# Fitting a minibinder to the helical face of a SiaC family protein

The surface covered by the binder was mostly helical, with a short stretch near the target's N-terminus along one edge. It offered a patch of nonpolar side chains bordered by polar and charged ones. The target was a SiaC family regulatory phosphoprotein domain-containing protein from Crocinitomicaceae, and the sequence used may represent just one domain.

Target sequence: MQRLKIDPTASSFFVDLNADTGIFNFQGESRPENAPSFFEPIIAWLITYRNTIEKDKDSHHLKVIFKLDYFNSTSTKYIVDIAKLLKSIDDLPNVNLATEWFYKSIDEDIRDSGNELIDWTGLKIKLIPYD

The starting design was a 94-residue minibinder that met this surface with its strands and loops.

Starting sequence: QFRQEERQLSDNITLTLILDDDDDITVFVFTITDDDGDESTVYISTDGAIAVLDGDDAYQLSEDDLDDDDIVFNGGIDIEFVRELRRIADEILQ

Predicted starting complex, target first:
């Protein structure tokens, strides 16, 4: 499946979804002027990916990394949708998915958002402070 | 890294096409706005995956699920409407 790579801007995340390595990366800030235009291709990729690996008999070990500095309320809706999709991928019998949520130690808001994703979606997330 | 084409199907339904590098359609994204301004989104992939994102809820459907009249969403769309969106997607692919 083709890798989806989106270069970061001042208002939108770096995104790197690599099916060959099983490493999915989200980093930076998100306040895009057109949130559907930014997030819909990412969600579409994940839906297609889930369908592909559901049919595959091989085991898949996936690692998802969130290192987000800021995101607005509109972006939060899409991040929740992404987390729900990741949960559904991890529920597949041939998948083991590890999600890491990095936050600056002093940034209580980003930490709390990570805890809220766990509560809202059931996705297993490891919260990782850094300085 | 991605290409998109947008079409207005009606006053309240927008279709976004997700295209690959060969300009082949890979996913249909239907955005439905009700009279109150609430949005639902239905993703239909050309390989048969379907997702309904409706308010705080997300539903992932198989092709067999489209035949199940017992499937209920919390929003303003129902399974029969999703079947109609699938027919529209199929027509566009012809």

A model's assessment of the interface underlies every effect described, so structures and outcomes alike were computed, not measured. Each round mutated the best design so far, called the template, and was compared with it.

## The helical face and its rim

Round 1 introduced D47Y, and predicted binding was much weaker. Binder D47 sat in a loop against target N51, forming hydrogen bonds to it through both backbone and side chain. With tyrosine there, the binder could not be placed reliably on the target. The loop may depend on a short, charged hydrogen-bond acceptor, which a bulky phenol cannot imitate. The starting design remained the template.

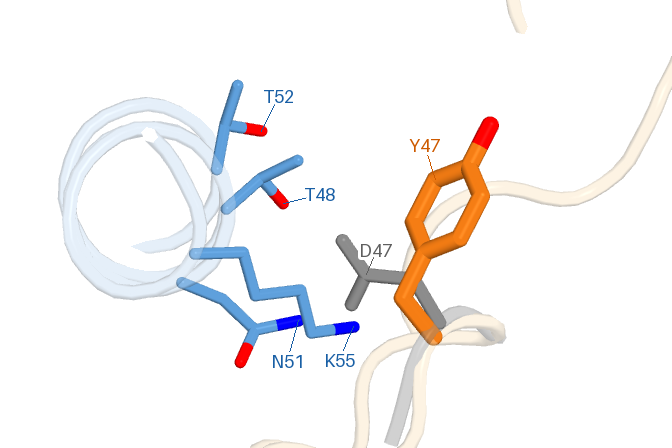
D47Y laid onto the earlier pose, with the old side chain in gray, the new one in orange, and target T48, N51, T52 and K55 in blue. In every panel, a dashed line is a polar contact in that particular model; the text follows the consensus of the predictions, so the two can differ.

Round 2 introduced V27T, and the variant was predicted to bind better. On binder strand 3, valine and threonine both rested against target A44, as befits their similar branched shapes. Elsewhere, binder Q60 lost its hydrogen bonds to target R50 and S88. These contacts did not explain the gain. V27T was carried forward.

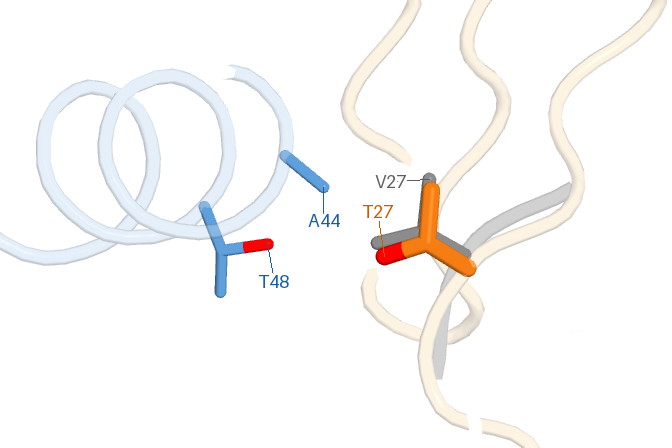
V27T beside target A44 and T48.

In round 3, Q60L made predicted binding much stronger. Binder Q60, on strand 6, had been lying against target R50 without hydrogen bonding to it. Leucine kept that contact and also reached target L85. A nonpolar side chain probably suited L85 and the hydrocarbon stem of R50 better than an amide with no partner across the interface. Q60L joined V27T in the template.

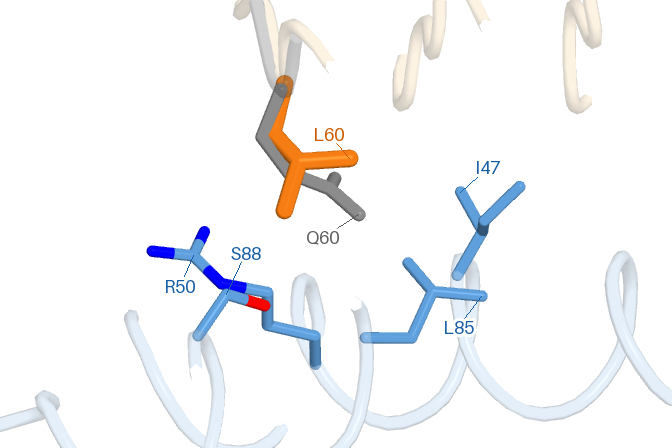
Q60L among target I47, R50, L85 and S88.

## Across the binder's strands

Round 4 combined I18Y/Y43F, a pair expected to hurt binding greatly. Binder I18, on strand 2, had touched target P41, while binder Y43, on strand 4, had spread across target E40, I43, A44 and I47. The mutations enlarged the first side chain and removed the hydroxyl from the second, and no dependable arrangement of the complex emerged. This round alone could not separate their effects. Neither was kept.

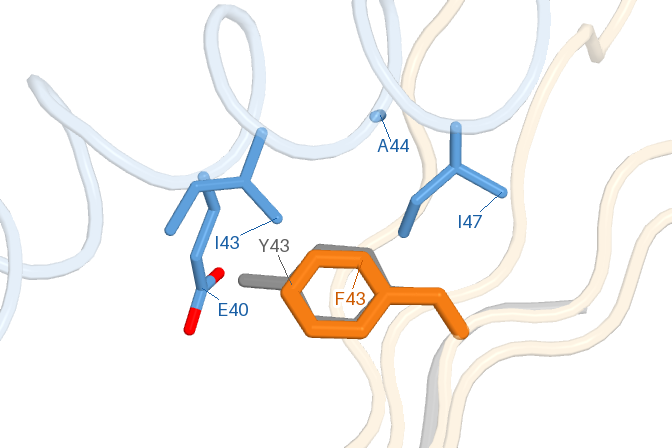
Y43F laid onto the earlier pose, with target E40, I43, A44 and I47.

With Q4F/A51E in round 5, the design was predicted to bind far worse. Binder Q4, on strand 1, had formed hydrogen bonds to the backbone and side chain of target S37 and leaned on S37 and P41. Binder A51, on strand 5, had met target I47. The variant's placement was uncertain. Phenylalanine cannot replace glutamine's hydrogen bonds, and glutamate would bring a charge against a nonpolar residue, so either could have been responsible. The template was unchanged.

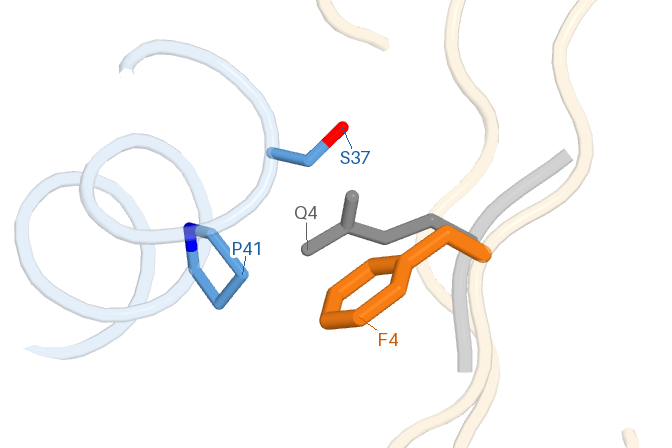
Q4F beside target S37 and P41.

Round 6 paired Q4L/L53I, and predicted binding was much weaker. Leucine removed the amide that had bonded to target S37. On binder strand 5, where L53 had contacted target D81, isoleucine moved the side-chain branch closer to the backbone. The modelled complex was too uncertain to show new contacts. Loss of binder Q4 was shared with the previous round, which made it a suspect without isolating it. Both mutations were dropped.

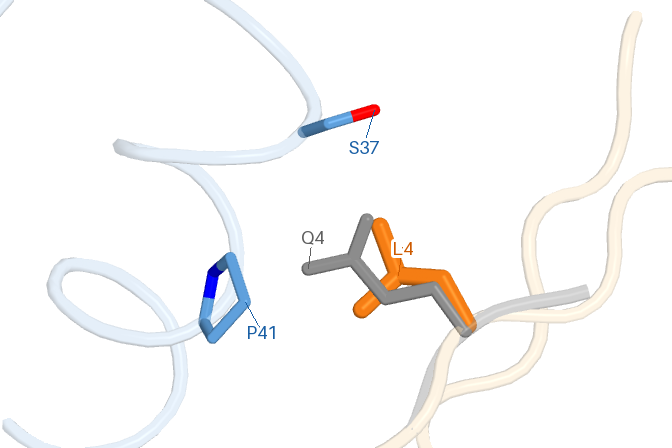
Q4L beside target S37 and P41.

Round 7 introduced S62N, which left predicted binding about the same. Neither serine nor asparagine at this position on binder strand 6 made a lasting contact with the target, which probably explained the tolerance. Binder L60 picked up a contact with target S88, to no evident benefit. The template kept serine.

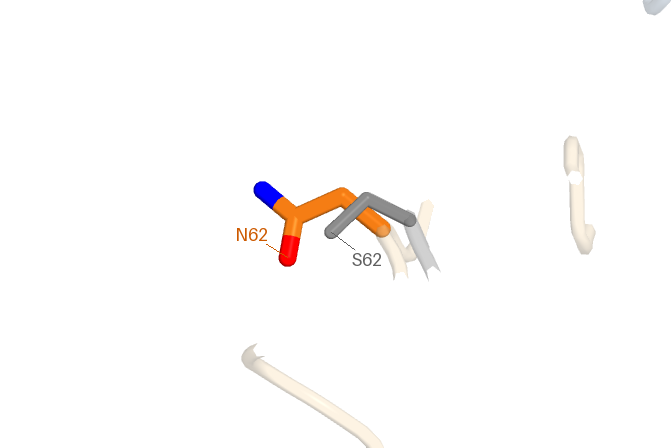
S62N on the binder, with no target residue near enough to be drawn.

## The binder's N-terminus and the middle of the interface

In round 8, the Q1D/Q4L variant was predicted to bind much worse. Binder Q1 had formed hydrogen bonds to the backbone of target R3 and K5, whereas aspartate found no consistent partner. The binder also sat differently, with its L4 against target N51 instead of S37 and P41. Losing polar attachments at this edge may have let it shift, although neither mutation could be blamed alone. The template stood.

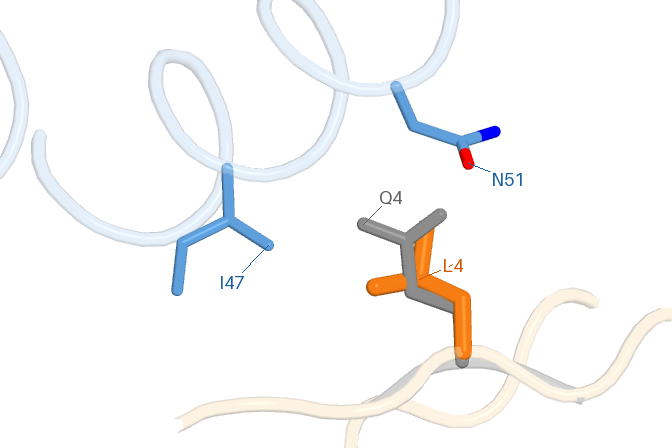
Q4L with target I47 and N51, the old binder laid onto the new pose.

Round 9 introduced A49T, which was expected to hurt binding severely. Binder A49, on strand 5, had touched target N51. Threonine kept that contact, added a hydrogen bond to N51 and reached target I47, so the contacts offered no explanation for the loss. Perhaps a branched side chain fitted poorly where a methyl group had sufficed. Alanine was retained, and the round showed that added contacts need not improve a design.

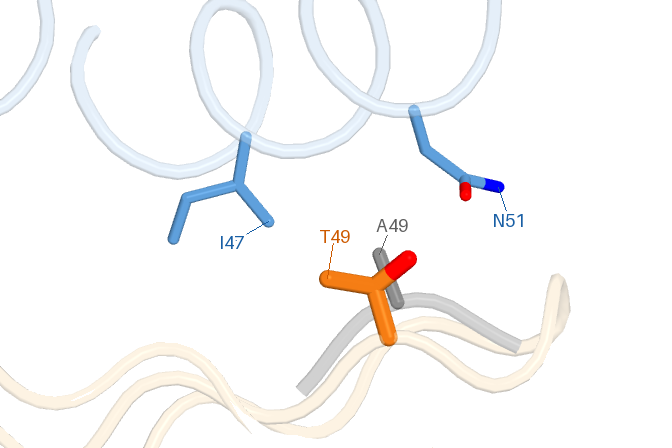
A49T beside target I47 and N51.

Round 10 tested Y43F alone, and predicted binding was far weaker. Binder Y43 had covered target E40, I43, A44 and I47, but phenylalanine met target A44 and W45 in a different binding arrangement. The two side chains differ only by a hydroxyl. No hydrogen bond to the target had been seen for that group, though its polarity may have suited the border beside target E40. Y43F could therefore have been enough to cause the loss in round 4, leaving the effect of I18Y unknown. Tyrosine stayed.

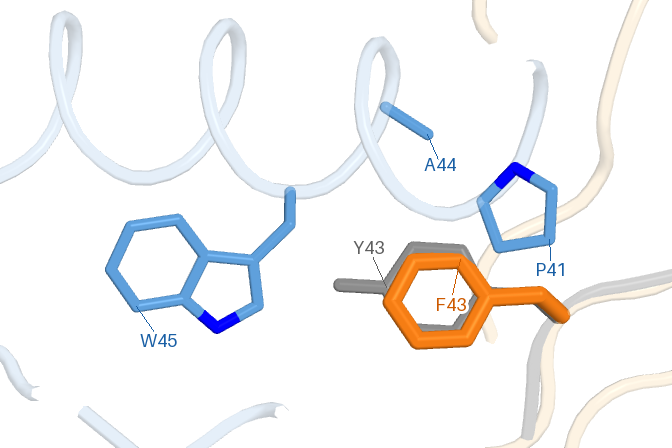
Y43F with target P41, A44 and W45, the old binder laid onto the new pose.

## Around target N51

The mutation in round 11 was D47N, and the design was predicted to bind much worse. In the template, binder D47 formed a hydrogen bond to target N51. Asparagine is nearly the same size and can also hydrogen bond, yet the variant had no well-defined position on the target. Since both tyrosine and asparagine fared poorly, bulk alone was an unlikely cause. The carboxylate itself probably mattered, as an acceptor or in shaping the loop, and the template kept it.

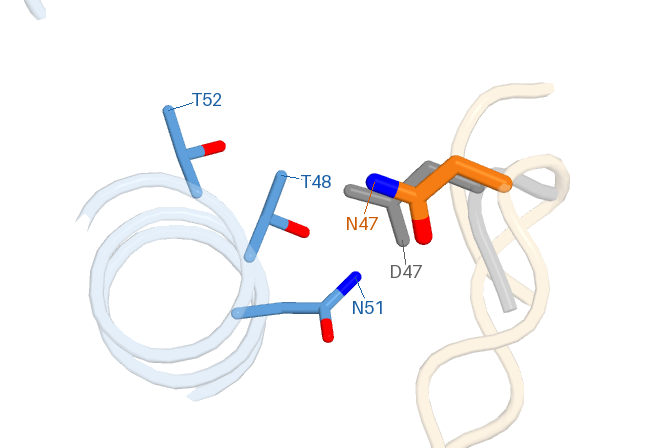
D47N laid onto the earlier pose, with target T48, N51 and T52.

Round 12 brought in Q1M/A49F, and predicted binding was far weaker. Methionine lacked the amide of binder Q1, which had bonded to the backbone of target R3 and K5. Phenylalanine put a large ring where binder A49 had met target N51. No trustworthy placement resulted. Crowding at binder position 49 would fit both this result and A49T, but Q1M might have contributed. Neither was adopted.

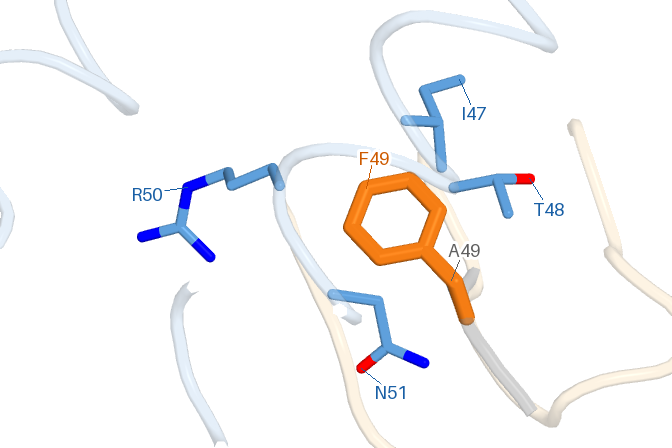
A49F laid onto the earlier pose, with target I47, T48, R50 and N51.

## The flanks of the site

Round 13 combined A58L/V82L, and the variant was predicted to bind better. On binder strand 6, A58 had touched only target K84, while leucine reached both K84 and L85. Binder position 82, in helix 2, made no persistent target contact before or after. Elsewhere, binder F2 and D21 gained contacts with target Q2, and binder Q4 lost its hydrogen bond to the side chain of target S37. Added nonpolar contact with L85 was a plausible cause, echoing Q60L, but an indirect effect of V82L could not be excluded. Both entered the template.

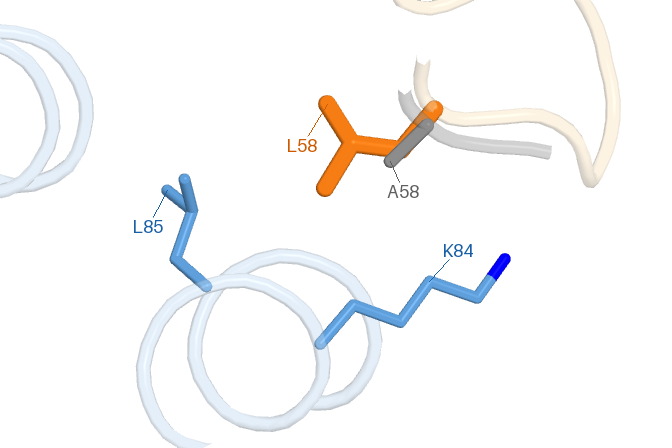
A58L beside target K84 and L85.

In round 14, D21E made little difference to predicted binding. Binder D21, in a loop, had rested against target Q2 and bonded to it through backbone and side chain. The longer glutamate kept only the backbone hydrogen bond, but binder D20 now touched Q2 and binder D22 formed a hydrogen bond to it. These acidic neighbours may have compensated. The template retained D21.

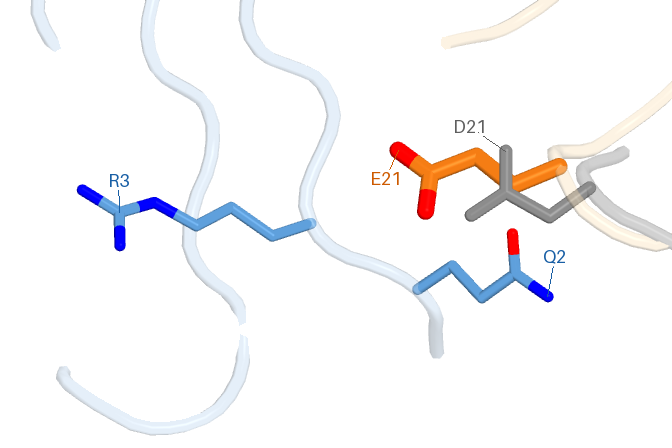
D21E beside target Q2 and R3.

## Binder strand 4

Round 15 introduced Y43T, a mutation expected to hurt binding greatly. Threonine still touched target A44 and I47 but no longer reached target E40 and I43. A new backbone hydrogen bond from binder D47 to target K55 did not make up the difference. Together with Y43F, this suggested that the position needed both the reach of the ring and the hydroxyl at its tip. The mutation was discarded.

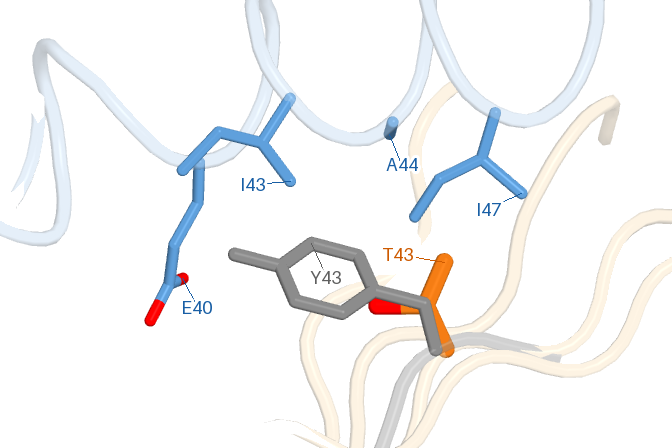
Y43T among target E40, I43, A44 and I47.

With S45A in round 16, predicted binding was essentially unchanged. Serine and alanine both only grazed target T48, so the serine hydroxyl probably contributed little. Binder Q1 gained a hydrogen bond to the backbone of target K5, without apparent effect. The template stayed as it was.

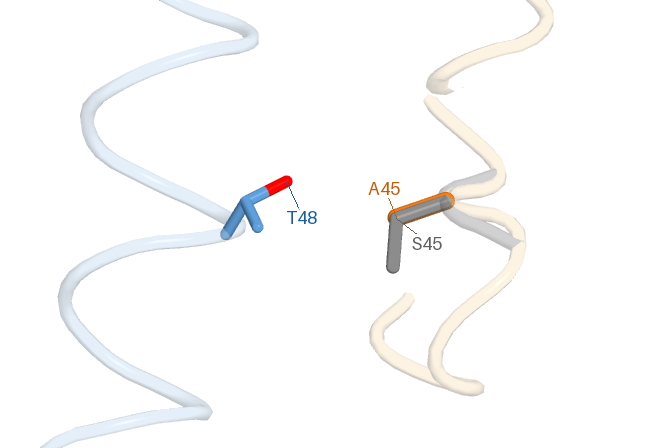
S45A beside target T48.

## The whole interface

The best design carried V27T/A58L/Q60L/V82L. It was predicted to bind far better than the starting design, and its interface was modelled with confidence.

Final sequence: QFRQEERQLSDNITLTLILDDDDDITTFVFTITDDDGDESTVYISTDGAIAVLDGDDLYLLSEDDLDDDDIVFNGGIDIEFLRELRRIADEILQ

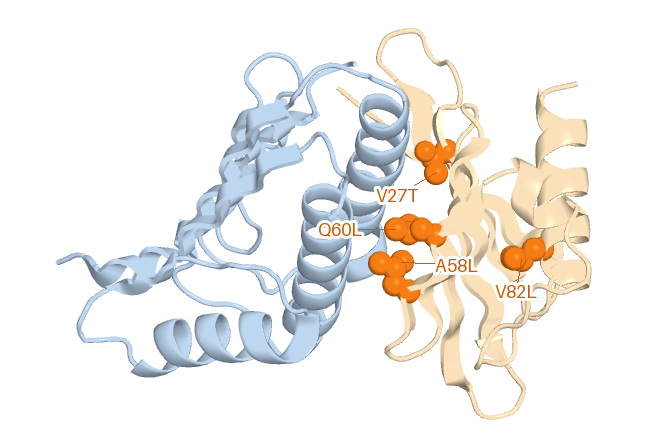
The final complex, with the target in pale blue, the binder in pale orange and the side chains that differ from the start as orange spheres.

The predictions favored a binder that preserved its central contacts and added nonpolar surface near target R50, K84 and L85. Leucine at binder position 60 had the clearest support, while leucine at 58 was tested only together with V82L. Threonine was preferred to valine at binder position 27, opposite target A44, for reasons that remained unclear. Binder positions 21, 45 and 62 tolerated the conservative mutations tried.

In the centre, the predictions favored tyrosine at binder position 43, spanning target E40, I43, A44 and I47, with aspartate at 47 and a small alanine at 49 facing target N51. They also supported keeping binder Q4 against target S37 and P41, although it was only ever replaced alongside another mutation. The changes to avoid, according to the predictions, were removing the ring or hydroxyl of binder Y43, neutralizing binder D47 and enlarging binder A49.